Client: The most distinctive residue at this site is a methionine in a loop of the target, a greasy side chain with basic neighbours. The target is the YbaK/aminoacyl-tRNA synthetase-associated domain-containing protein from Bacillota, and the binder is a 65-residue minibinder. These are the starting sequences.

Target: MSIAKVKEHFRKFSREQDVQEFAASSATVEMAAAVIGVIPARIAKTLSFRGVQEDAILIVAAGDAKIDNKKFRETFGFKARMLNPDEVLEQTGHEIGGVCPFGLARPLEVYLDESMKRFSTLFPACGSTNSAIELTCGELAEYSGSRAWVDVCKGWNEEPIRSQIGETT

Starting binder, the first reference: MSDDRKSDLAYEYASVGEEAAMYLIAKQGITREELEAVIDYARREKGNPGAVEHLEKVLRKHFGN

A model of the two together, with the target as the first chain:
Amino acid sequence: MSIAKVKEHFRKFSREQDVQEFAASSATVEMAAAVIGVIPARIAKTLSFRGVQEDAILIVAAGDAKIDNKKFRETFGFKARMLNPDEVLEQTGHEIGGVCPFGLARPLEVYLDESMKRFSTLFPACGSTNSAIELTCGELAEYSGSRAWVDVCKGWNEEPIRSQIGETT
Amino acid sequence: MSDDRKSDLAYEYASVGEEAAMYLIAKQGITREELEAVIDYARREKGNPGAVEHLEKVLRKHFGN
Repeated sequence: MSIAKVKEHFRKFSREQDVQEFAASSATVEMAAAVIGVIPARIAKTLSFRGVQEDAILIVAAGDAKIDNKKFRETFGFKARMLNPDEVLEQTGHEIGGVCPFGLARPLEVYLDESMKRFSTLFPACGSTNSAIELTCGELAEYSGSRAWVDVCKGWNEEPIRSQIGETT
Repeated sequence: MSDDRKSDLAYEYASVGEEAAMYLIAKQGITREELEAVIDYARREKGNPGAVEHLEKVLRKHFGN
């Protein structure tokens, strides 16, 4: 489990104490939403893809957003191809189910999907199947060392859901 | 099942651990035949070949073989 490296990463920003650890699993978007008490869309999931060269790229997106293969290809110039489990661990230093853009084993390119901008804060994982941290979009962009915001997802782009999100408390 | 849905499910099930994928499969009511179709899609050059090994393991654990 790589949560120790994620906490070390957040120590640079004095946020290591804000990493939440749960008794129950948060390994899926649905599980994370239930444990944290937020809608699934506010979970920030991280997917890893093969880049042009040997290194992976990471896409961070809202929990209700799905990769749009056409948008992905138009944005990056290559087809989306997921890493297998061994490659995920080797490239990111995180196991599947706990992948996040923090505490990475290599300096990977990180991209943030526009689907997350609907919300004031989101909950990315912190390197385990039972951890998360609450971050604003600005904090996520800063702490992940993100390269850019991108629009590579589908299934989320409806009218802004400000009054229906249940973000209270 | 459309190629778009097969693509979506491949991303979803391959992005989580085996037990979490089995949980999602059960909750979503995905049949053995449907998961096999997702895997067949993933094997194609236009599919998601990096997901295949993981999805095959999920199939064996969840449905038996």

What holds the two together at the start?

Consultant: That methionine is Met82. In the starting model, three binder residues rest against it: Tyr11 and Ala14 on helix 1, and Asn48 in a loop, which also hydrogen-bonds to Met82's backbone. Tyr11 also covers the target's Phe49, Ile67 and Asn69, and hydrogen-bonds to Asn69, as does the binder's Ser7. The binder's Asp8 forms salt bridges with Lys66 and Lys154 of the target. On binder helix 2, Tyr23 lies against Met31, Leu24 against Thr28, and Lys27 pairs with Glu30. His54, on helix 4, sits against Pro85. Structures and binding effects here are both computed, the effects by rating modelled interfaces; nothing was measured, so real binding is unknown.

Client: The first step is Y23E + N48D, one mutation on helix 2 and one in the loop. Is it tolerated without loss of affinity?

Consultant: Yes, tolerated, with predicted affinity about unchanged, so the reference stays. Glu23 still lies against the target's Met31. Asp48 gives up Asn48's hydrogen bond to the Met82 backbone and gains a salt bridge with Arg50, but its negative charge also sits close to the target's Glu87. Gain and cost may roughly cancel.

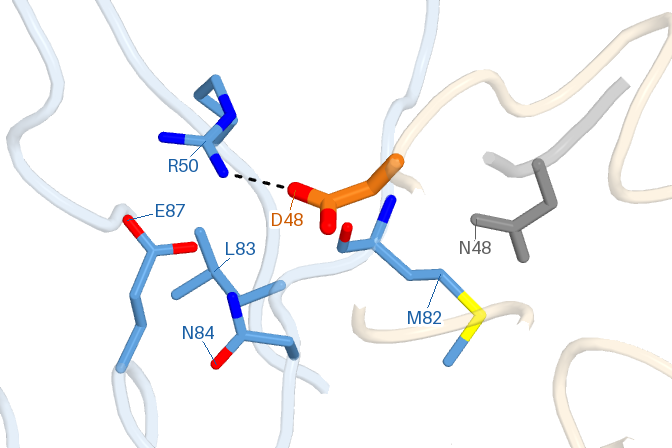
N48D with the old binder laid onto the new pose: old side chain gray, new one orange, and target residues Arg50, Met82, Leu83, Asn84 and Glu87 blue. These views use one predicted model apiece and draw its polar contacts as dashes; some don't hold up in repeat predictions, and the text doesn't count them.

Client: Next, Y23R alone. Any binding penalty?

Consultant: None predicted, and no bonus either; the reference stays. Tyr23 lies against the target's Met31, whereas Arg23 only grazes it. Since little changes when that contact thins, it probably contributes little.

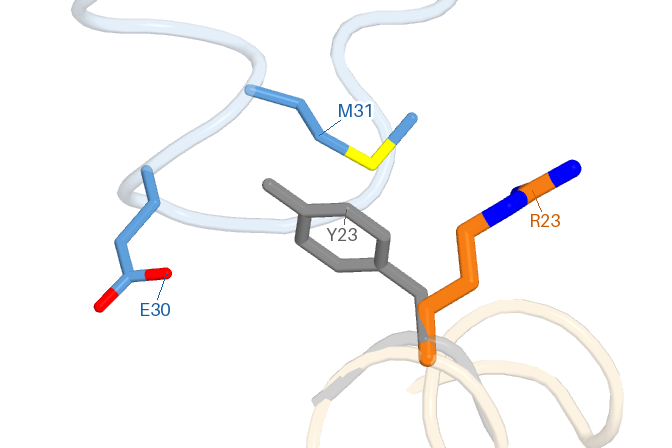
Y23R beside target residues Glu30 and Met31.

Client: The next step is S7L + S15G + E45H, two mutations on helix 1 and one on helix 3. Sort it into one of three bins: stronger binder, weaker binder, or no change.

Consultant: Weaker binder, by a large predicted margin, so the reference stays. The model no longer settles on a trustworthy arrangement, so the new contacts can't be read. In the reference, Ser7 hydrogen-bonds to the target's Asn69, and Ser15 and Glu45 make only light contacts. Leucine cannot make a side-chain hydrogen bond, which may contribute, but nothing here separates the three mutations.

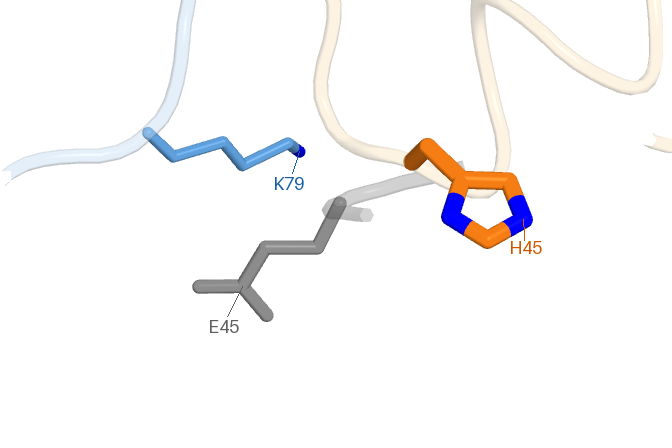
E45H laid onto the earlier design's pose, with target residue Lys79.

Client: Now P49D + G50I + H54V, all on helix 4. Characterise the binding outcome.

Consultant: Strongly impaired binding, as predicted; the reference stays. Again there is no reliable pose to interpret. Before the change, His54 rests against the target's Pro85, Pro49 brushes Arg81, and Gly50 brushes Met82, Leu83 and Asn84. Isoleucine is much bulkier than glycine and may crowd that loop, though the blame can't be assigned to one mutation.

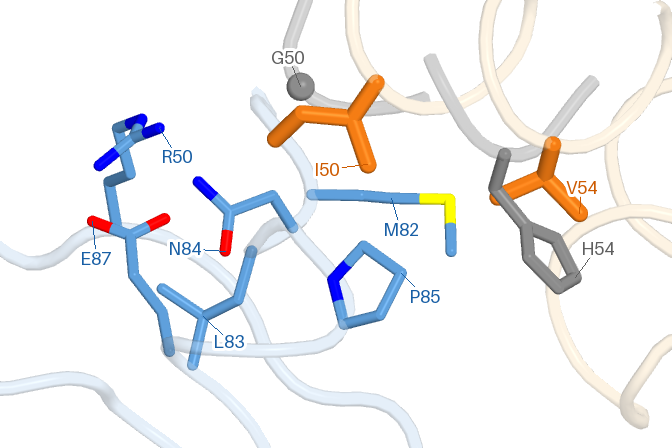
G50I and H54V near target residues Arg50, Met82, Leu83, Asn84, Pro85 and Glu87.

Client: Then S7Q + N48F + G50S, spread over helix 1, the loop and helix 4. Is it tolerated without loss of affinity?

Consultant: No, much affinity is predicted to be lost, and the reference stays. Gln7 keeps the hydrogen bond to the target's Asn69, and Ser50 gains one to the backbone of Met82. Phe48, however, only skims Met82, and the whole binder shifts. Phenylalanine's side chain can't replace the hydrogen bond Asn48 made there, a plausible part of the loss.

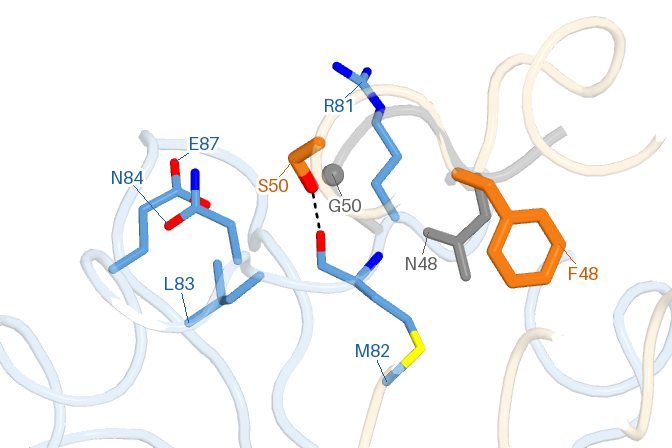
G50S and N48F near target residues Arg81, Met82, Leu83, Asn84 and Glu87.

Client: N48D comes back, this time alone. Any binding penalty?

Consultant: Yes, a plain predicted penalty, and the reference stays. Asp48 again pairs with the target's Arg50 and sits near the like-charged Glu87, while the binder's Glu45 gains a salt bridge with Lys79. The hydrogen bond to the Met82 backbone is gone, and this time so is the packing against Met82. The new salt bridges apparently don't repay that. Why the earlier pairing with Y23E fared better isn't clear from the contacts.

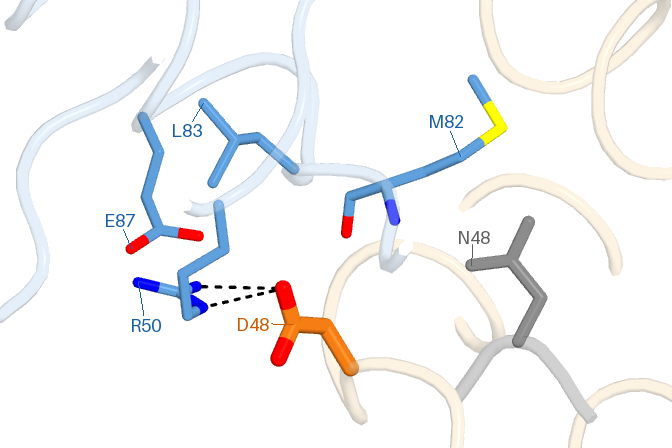
N48D with the old binder laid onto the new pose, near target residues Arg50, Met82, Leu83 and Glu87.

Client: Next is A20M + Y23W + E45Q, two mutations on helix 2 and one on helix 3. Stronger binder, weaker binder, or no change?

Consultant: Weaker binder, and by a lot in the prediction; the reference stays. The binder takes up a different pose. Trp23 now lies against the target's Gly37 instead of Met31, Met20 has no lasting contact, and Gln45 brushes Gly166 and Glu167 rather than Lys79. The added bulk on helix 2 may be what displaces it, but the three mutations can't be told apart.

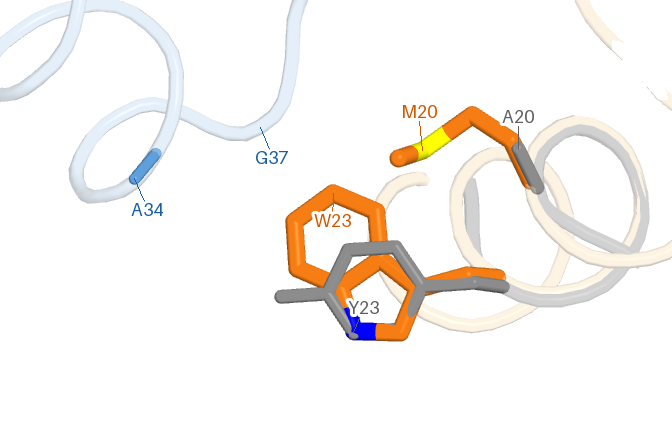
Y23W and A20M with the old binder laid onto the new pose, near target residues Ala34 and Gly37.

Client: L24F is a single mutation on helix 2. Characterise the binding outcome.

Consultant: Severely impaired binding, according to the prediction, so the reference stays. Leu24 lies against the target's Thr28; with Phe24 the model finds no dependable pose. Both side chains are nonpolar, so size or shape is the likelier problem: the larger ring may not fit there.

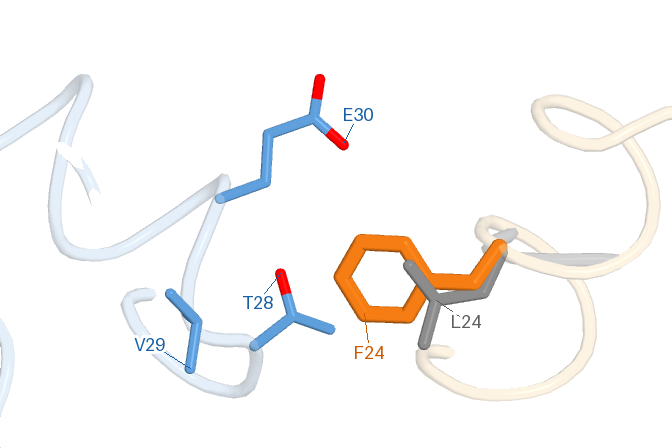
L24F laid onto the earlier design's pose, with target residues Thr28, Val29 and Glu30.

Client: Now Y11F + P49D, on helix 1 and at the start of helix 4. Is it tolerated without loss of affinity?

Consultant: Yes, and predicted affinity even improves; both mutations carry forward in the new reference. Phe11 loses Tyr11's hydrogen bond to the target's Asn69 but still covers Phe49, Ile67, Asn69 and Met82, and adds Ala80. Asp49 makes no lasting contact. Nearby, Ala10 now rests against Met82, Glu45 against Arg81, and the backbone of Gly47 hydrogen-bonds to Arg50. A nonpolar ring probably suits this largely greasy patch, but the two mutations aren't separated.

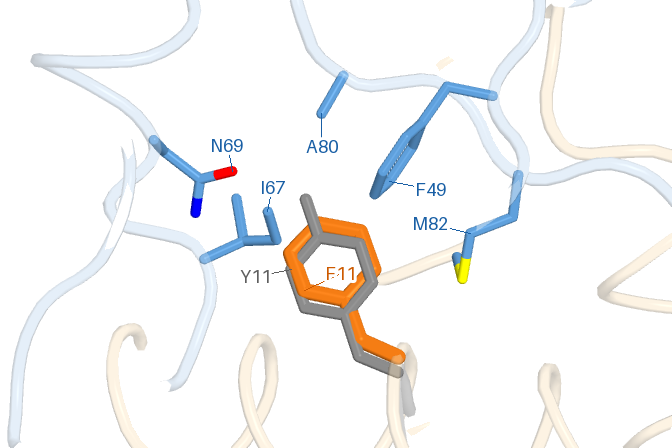
Y11F among target residues Phe49, Ile67, Asn69, Ala80 and Met82.

Client: On that reference, R44E reverses a charge on helix 3. Any binding penalty?

Consultant: None predicted, and no bonus; the reference stays. Neither Arg44 nor Glu44 keeps any contact with the target, which probably explains why even a charge reversal matters so little.

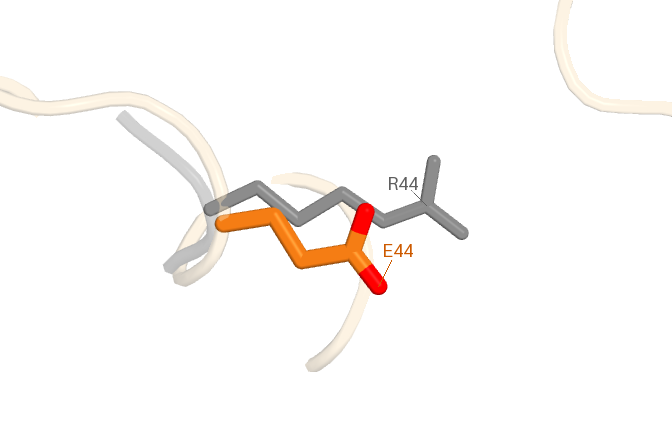
R44E, with no target residue close enough to be drawn.

Client: E34D + N48S + V58I touches helix 3, the loop and helix 4. Which bin: stronger, weaker, or no change?

Consultant: Weaker binder, the prediction says, and the reference stays. Positions 34 and 58 don't contact the target before or after. Ser48 loses Asn48's hydrogen bond and packing at Met82 and only brushes Ala80. The backbone of Gly47 now bonds to that of Met82, but loses its link to Arg50, and Glu45 leaves Arg81. Serine's shorter side chain may simply reach less, although the step doesn't isolate it.

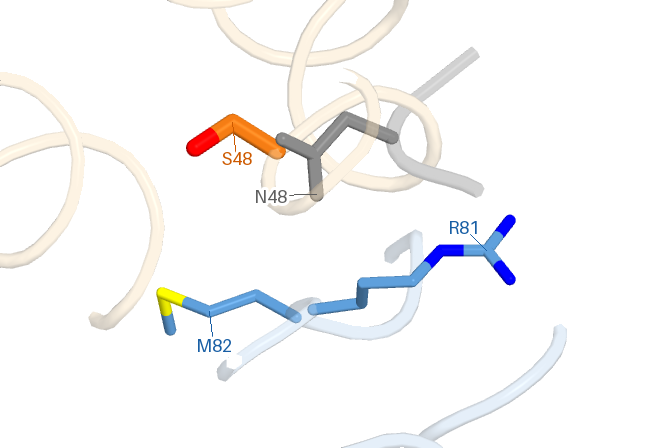
N48S near target residues Arg81 and Met82.

Client: E45Q on its own, then, on helix 3. Characterise the binding outcome.

Consultant: Impaired binding, plainly so in the prediction; the reference stays. Glu45 rests against the target's Arg81. Gln45 instead hydrogen-bonds to Lys79, while Asp8 loses its salt bridge with Lys66 and Asn48 its packing against Met82. The mutation removes a negative charge facing basic residues, a likely reason for the loss.

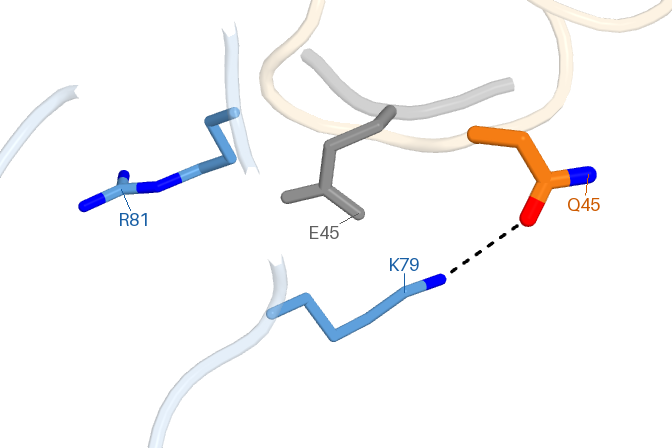
E45Q near target residues Lys79 and Arg81.

Client: The same mutation in company: D4N + K27A + E45Q, across the first three helices. Is it tolerated without loss of affinity?

Consultant: No, some affinity is predicted to be lost, and the reference stays. Asn4 grazes the target's Lys154 just as Asp4 did. Ala27 loses Lys27's light touch on Glu30, and Gln45 only brushes Lys79. Asp8's salt bridge with Lys66 disappears again, as does the packing of Ala10 and Asn48 against Met82. E45Q alone was already predicted to weaken binding, so it may account for much of this.

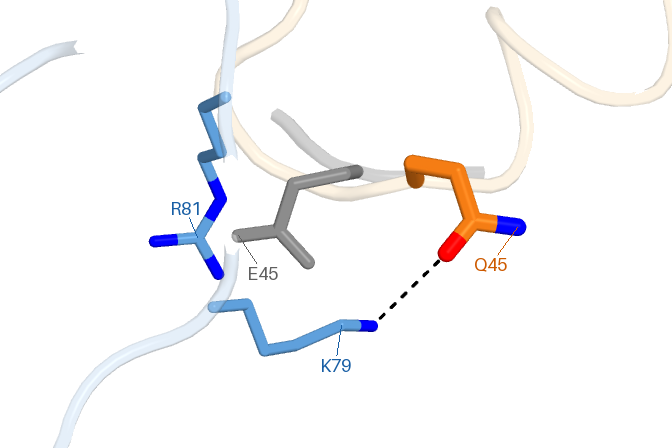
E45Q, from the step with D4N and K27A, near target residues Lys79 and Arg81.

Client: S7T + A10I puts two slightly larger residues on helix 1. Any binding penalty?

Consultant: Yes, a plain penalty is predicted, and the reference stays. Thr7 only grazes the target's Asn69, where Ser7 hydrogen-bonds to it, and Ile10 touches Met82 more lightly than Ala10 does. Glu45, Gly47 and Asn48 also lose their contacts with Arg81, Arg50 and the Met82 backbone. The extra bulk may push helix 1 off its best fit; which residue matters more is unknown.

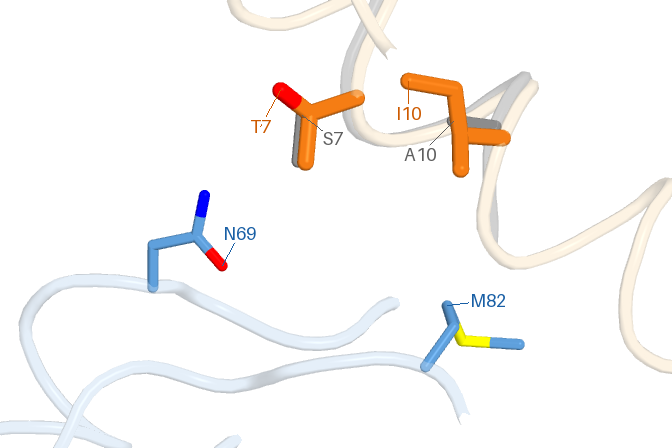
S7T and A10I near target residues Asn69 and Met82.

Client: A14M is a single mutation on the same helix. Stronger binder, weaker binder, or no change?

Consultant: Stronger binder, by prediction, and A14M joins the reference. Ala14 only skims the target's Met82, Leu83 and Ile96, whereas Met14 lies firmly against Met82. The backbone of Ser15 also gains a hydrogen bond with that of Gly97. A longer nonpolar side chain probably offers Met82 more greasy surface.

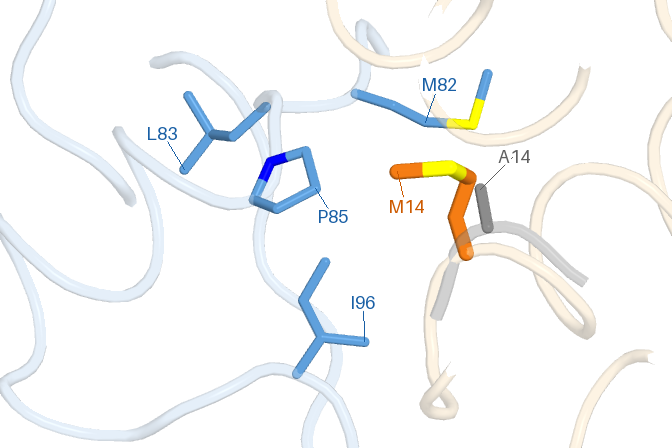
A14M near target residues Met82, Leu83, Pro85 and Ile96.

Client: Next, V16A + N48S + H54N, at the end of helix 1, in the loop and on helix 4. Characterise the binding outcome.

Consultant: Badly impaired binding, in the prediction; the reference stays. Val16 rests against the target's Thr28, but Ala16 only brushes Ile96 and Gly97. Ser48 loses the hydrogen bond to the Met82 backbone, while Asn54 still sits against Pro85. The backbone bonds from Ser15 and Gly47 vanish too. Two shortened side chains probably leave the interface looser, with no way to divide the loss.

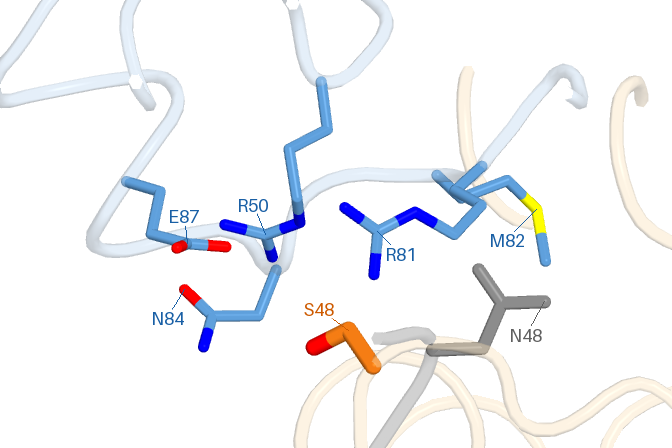
N48S near target residues Arg50, Arg81, Met82, Asn84 and Glu87.

Client: S7A + N48D + H62R covers helix 1, the loop and helix 4. Is it tolerated without loss of affinity?

Consultant: No, a large loss of affinity is predicted, and the reference stays. Ala7 can't make Ser7's side-chain hydrogen bond to the target's Asn69. Asp48 pairs with Arg50 and Arg81 but gives up the bond to the Met82 backbone. Position 62 has no lasting contact either way. Losing two hydrogen bonds may outweigh the new salt bridges, though the shares are unknown.

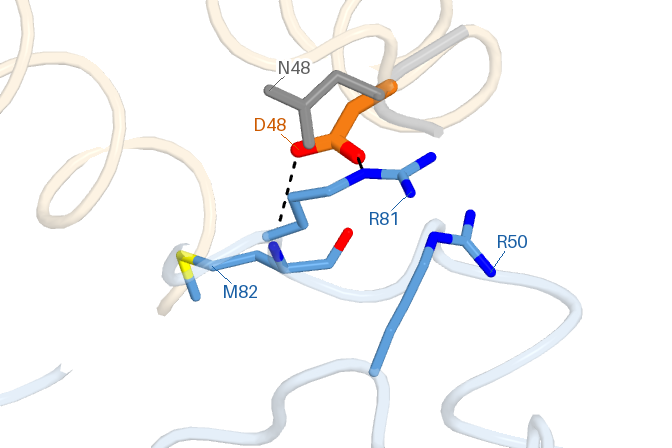
N48D near target residues Arg50, Arg81 and Met82.

Client: Now M14A + K46M + G47E, which returns position 14 to alanine and changes two neighbours around the end of helix 3. Any binding penalty?

Consultant: None; a bonus is predicted, and all three mutations carry forward. Glu47 forms a salt bridge with the target's Lys79, replacing Gly47's backbone bond to Arg50. Met46 brushes Lys79, Ala80 and Arg81, and Ala14 still touches Met82. Glu45's backbone now bonds to Lys79, Asn48 reaches Arg81, and Glu53 hydrogen-bonds to Asn84. Ala10's packing against Met82 and Ser15's bond to Gly97 are lost. An acid beside a lysine is a sensible gain, but no variant isolates it.

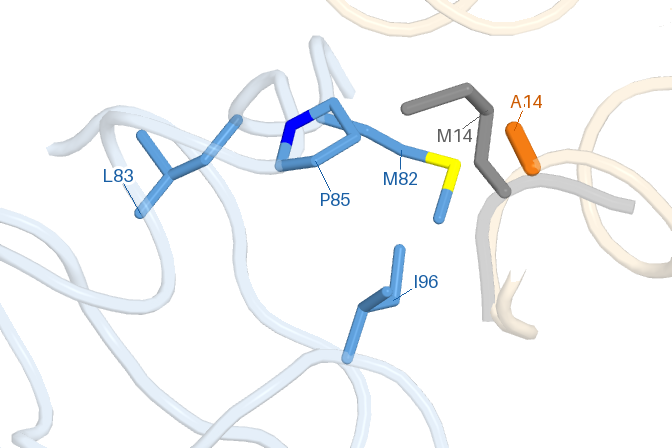
M14A near target residues Met82, Leu83, Pro85 and Ile96.

Client: That was the last step. Where does the reference end up?

Consultant: It is the overall best, predicted to be far better than the start, with a confident modelled interface. It differs from the start by Y11F + K46M + G47E + P49D.

Final binder: MSDDRKSDLAFEYASVGEEAAMYLIAKQGITREELEAVIDYARREMENDGAVEHLEKVLRKHFGN

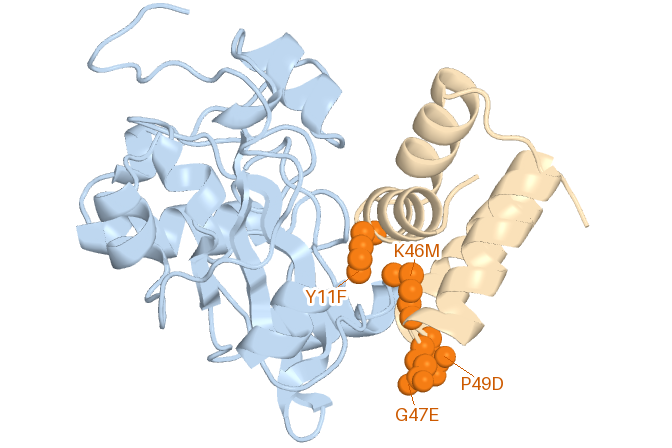
The whole final complex, target pale blue and binder pale orange, with the side chains that differ from the start as orange spheres.

Client: So what does this target want from a binder?

Consultant: The predictions favor a nonpolar centre on helix 1, ringed by well-placed polar and acidic groups. Position 11 should carry an aromatic ring over Phe49, Ile67 and Met82; phenylalanine looks good, though it was tried only alongside P49D. Position 14 wants a nonpolar side chain: methionine helped alone, yet alanine returned within a better combination.

Acids suit the basic edge. Asp8 pairs with Lys66 and Lys154 and was never varied. Glu45 is worth keeping, since glutamine alone weakened predicted binding, and Glu47 can pair with Lys79. But an acid isn't welcome everywhere: at 48, asparagine's bond to the Met82 backbone is the safer choice. Aspartate there was worse alone, and about neutral only beside Y23E.

Keep Leu24, because phenylalanine alone was strongly unfavorable. Keep Ser7 facing Asn69 too, more tentatively: leucine, glutamine, threonine and alanine all appeared in weaker designs, but always with other mutations. The same doubt covers His54 against Pro85.

Position 23 tolerates arginine, and 44 tolerates a reversed charge, so both offer some freedom. Avoid extra bulk where the fit is close, and avoid trading the Met82 backbone bond for a new salt bridge.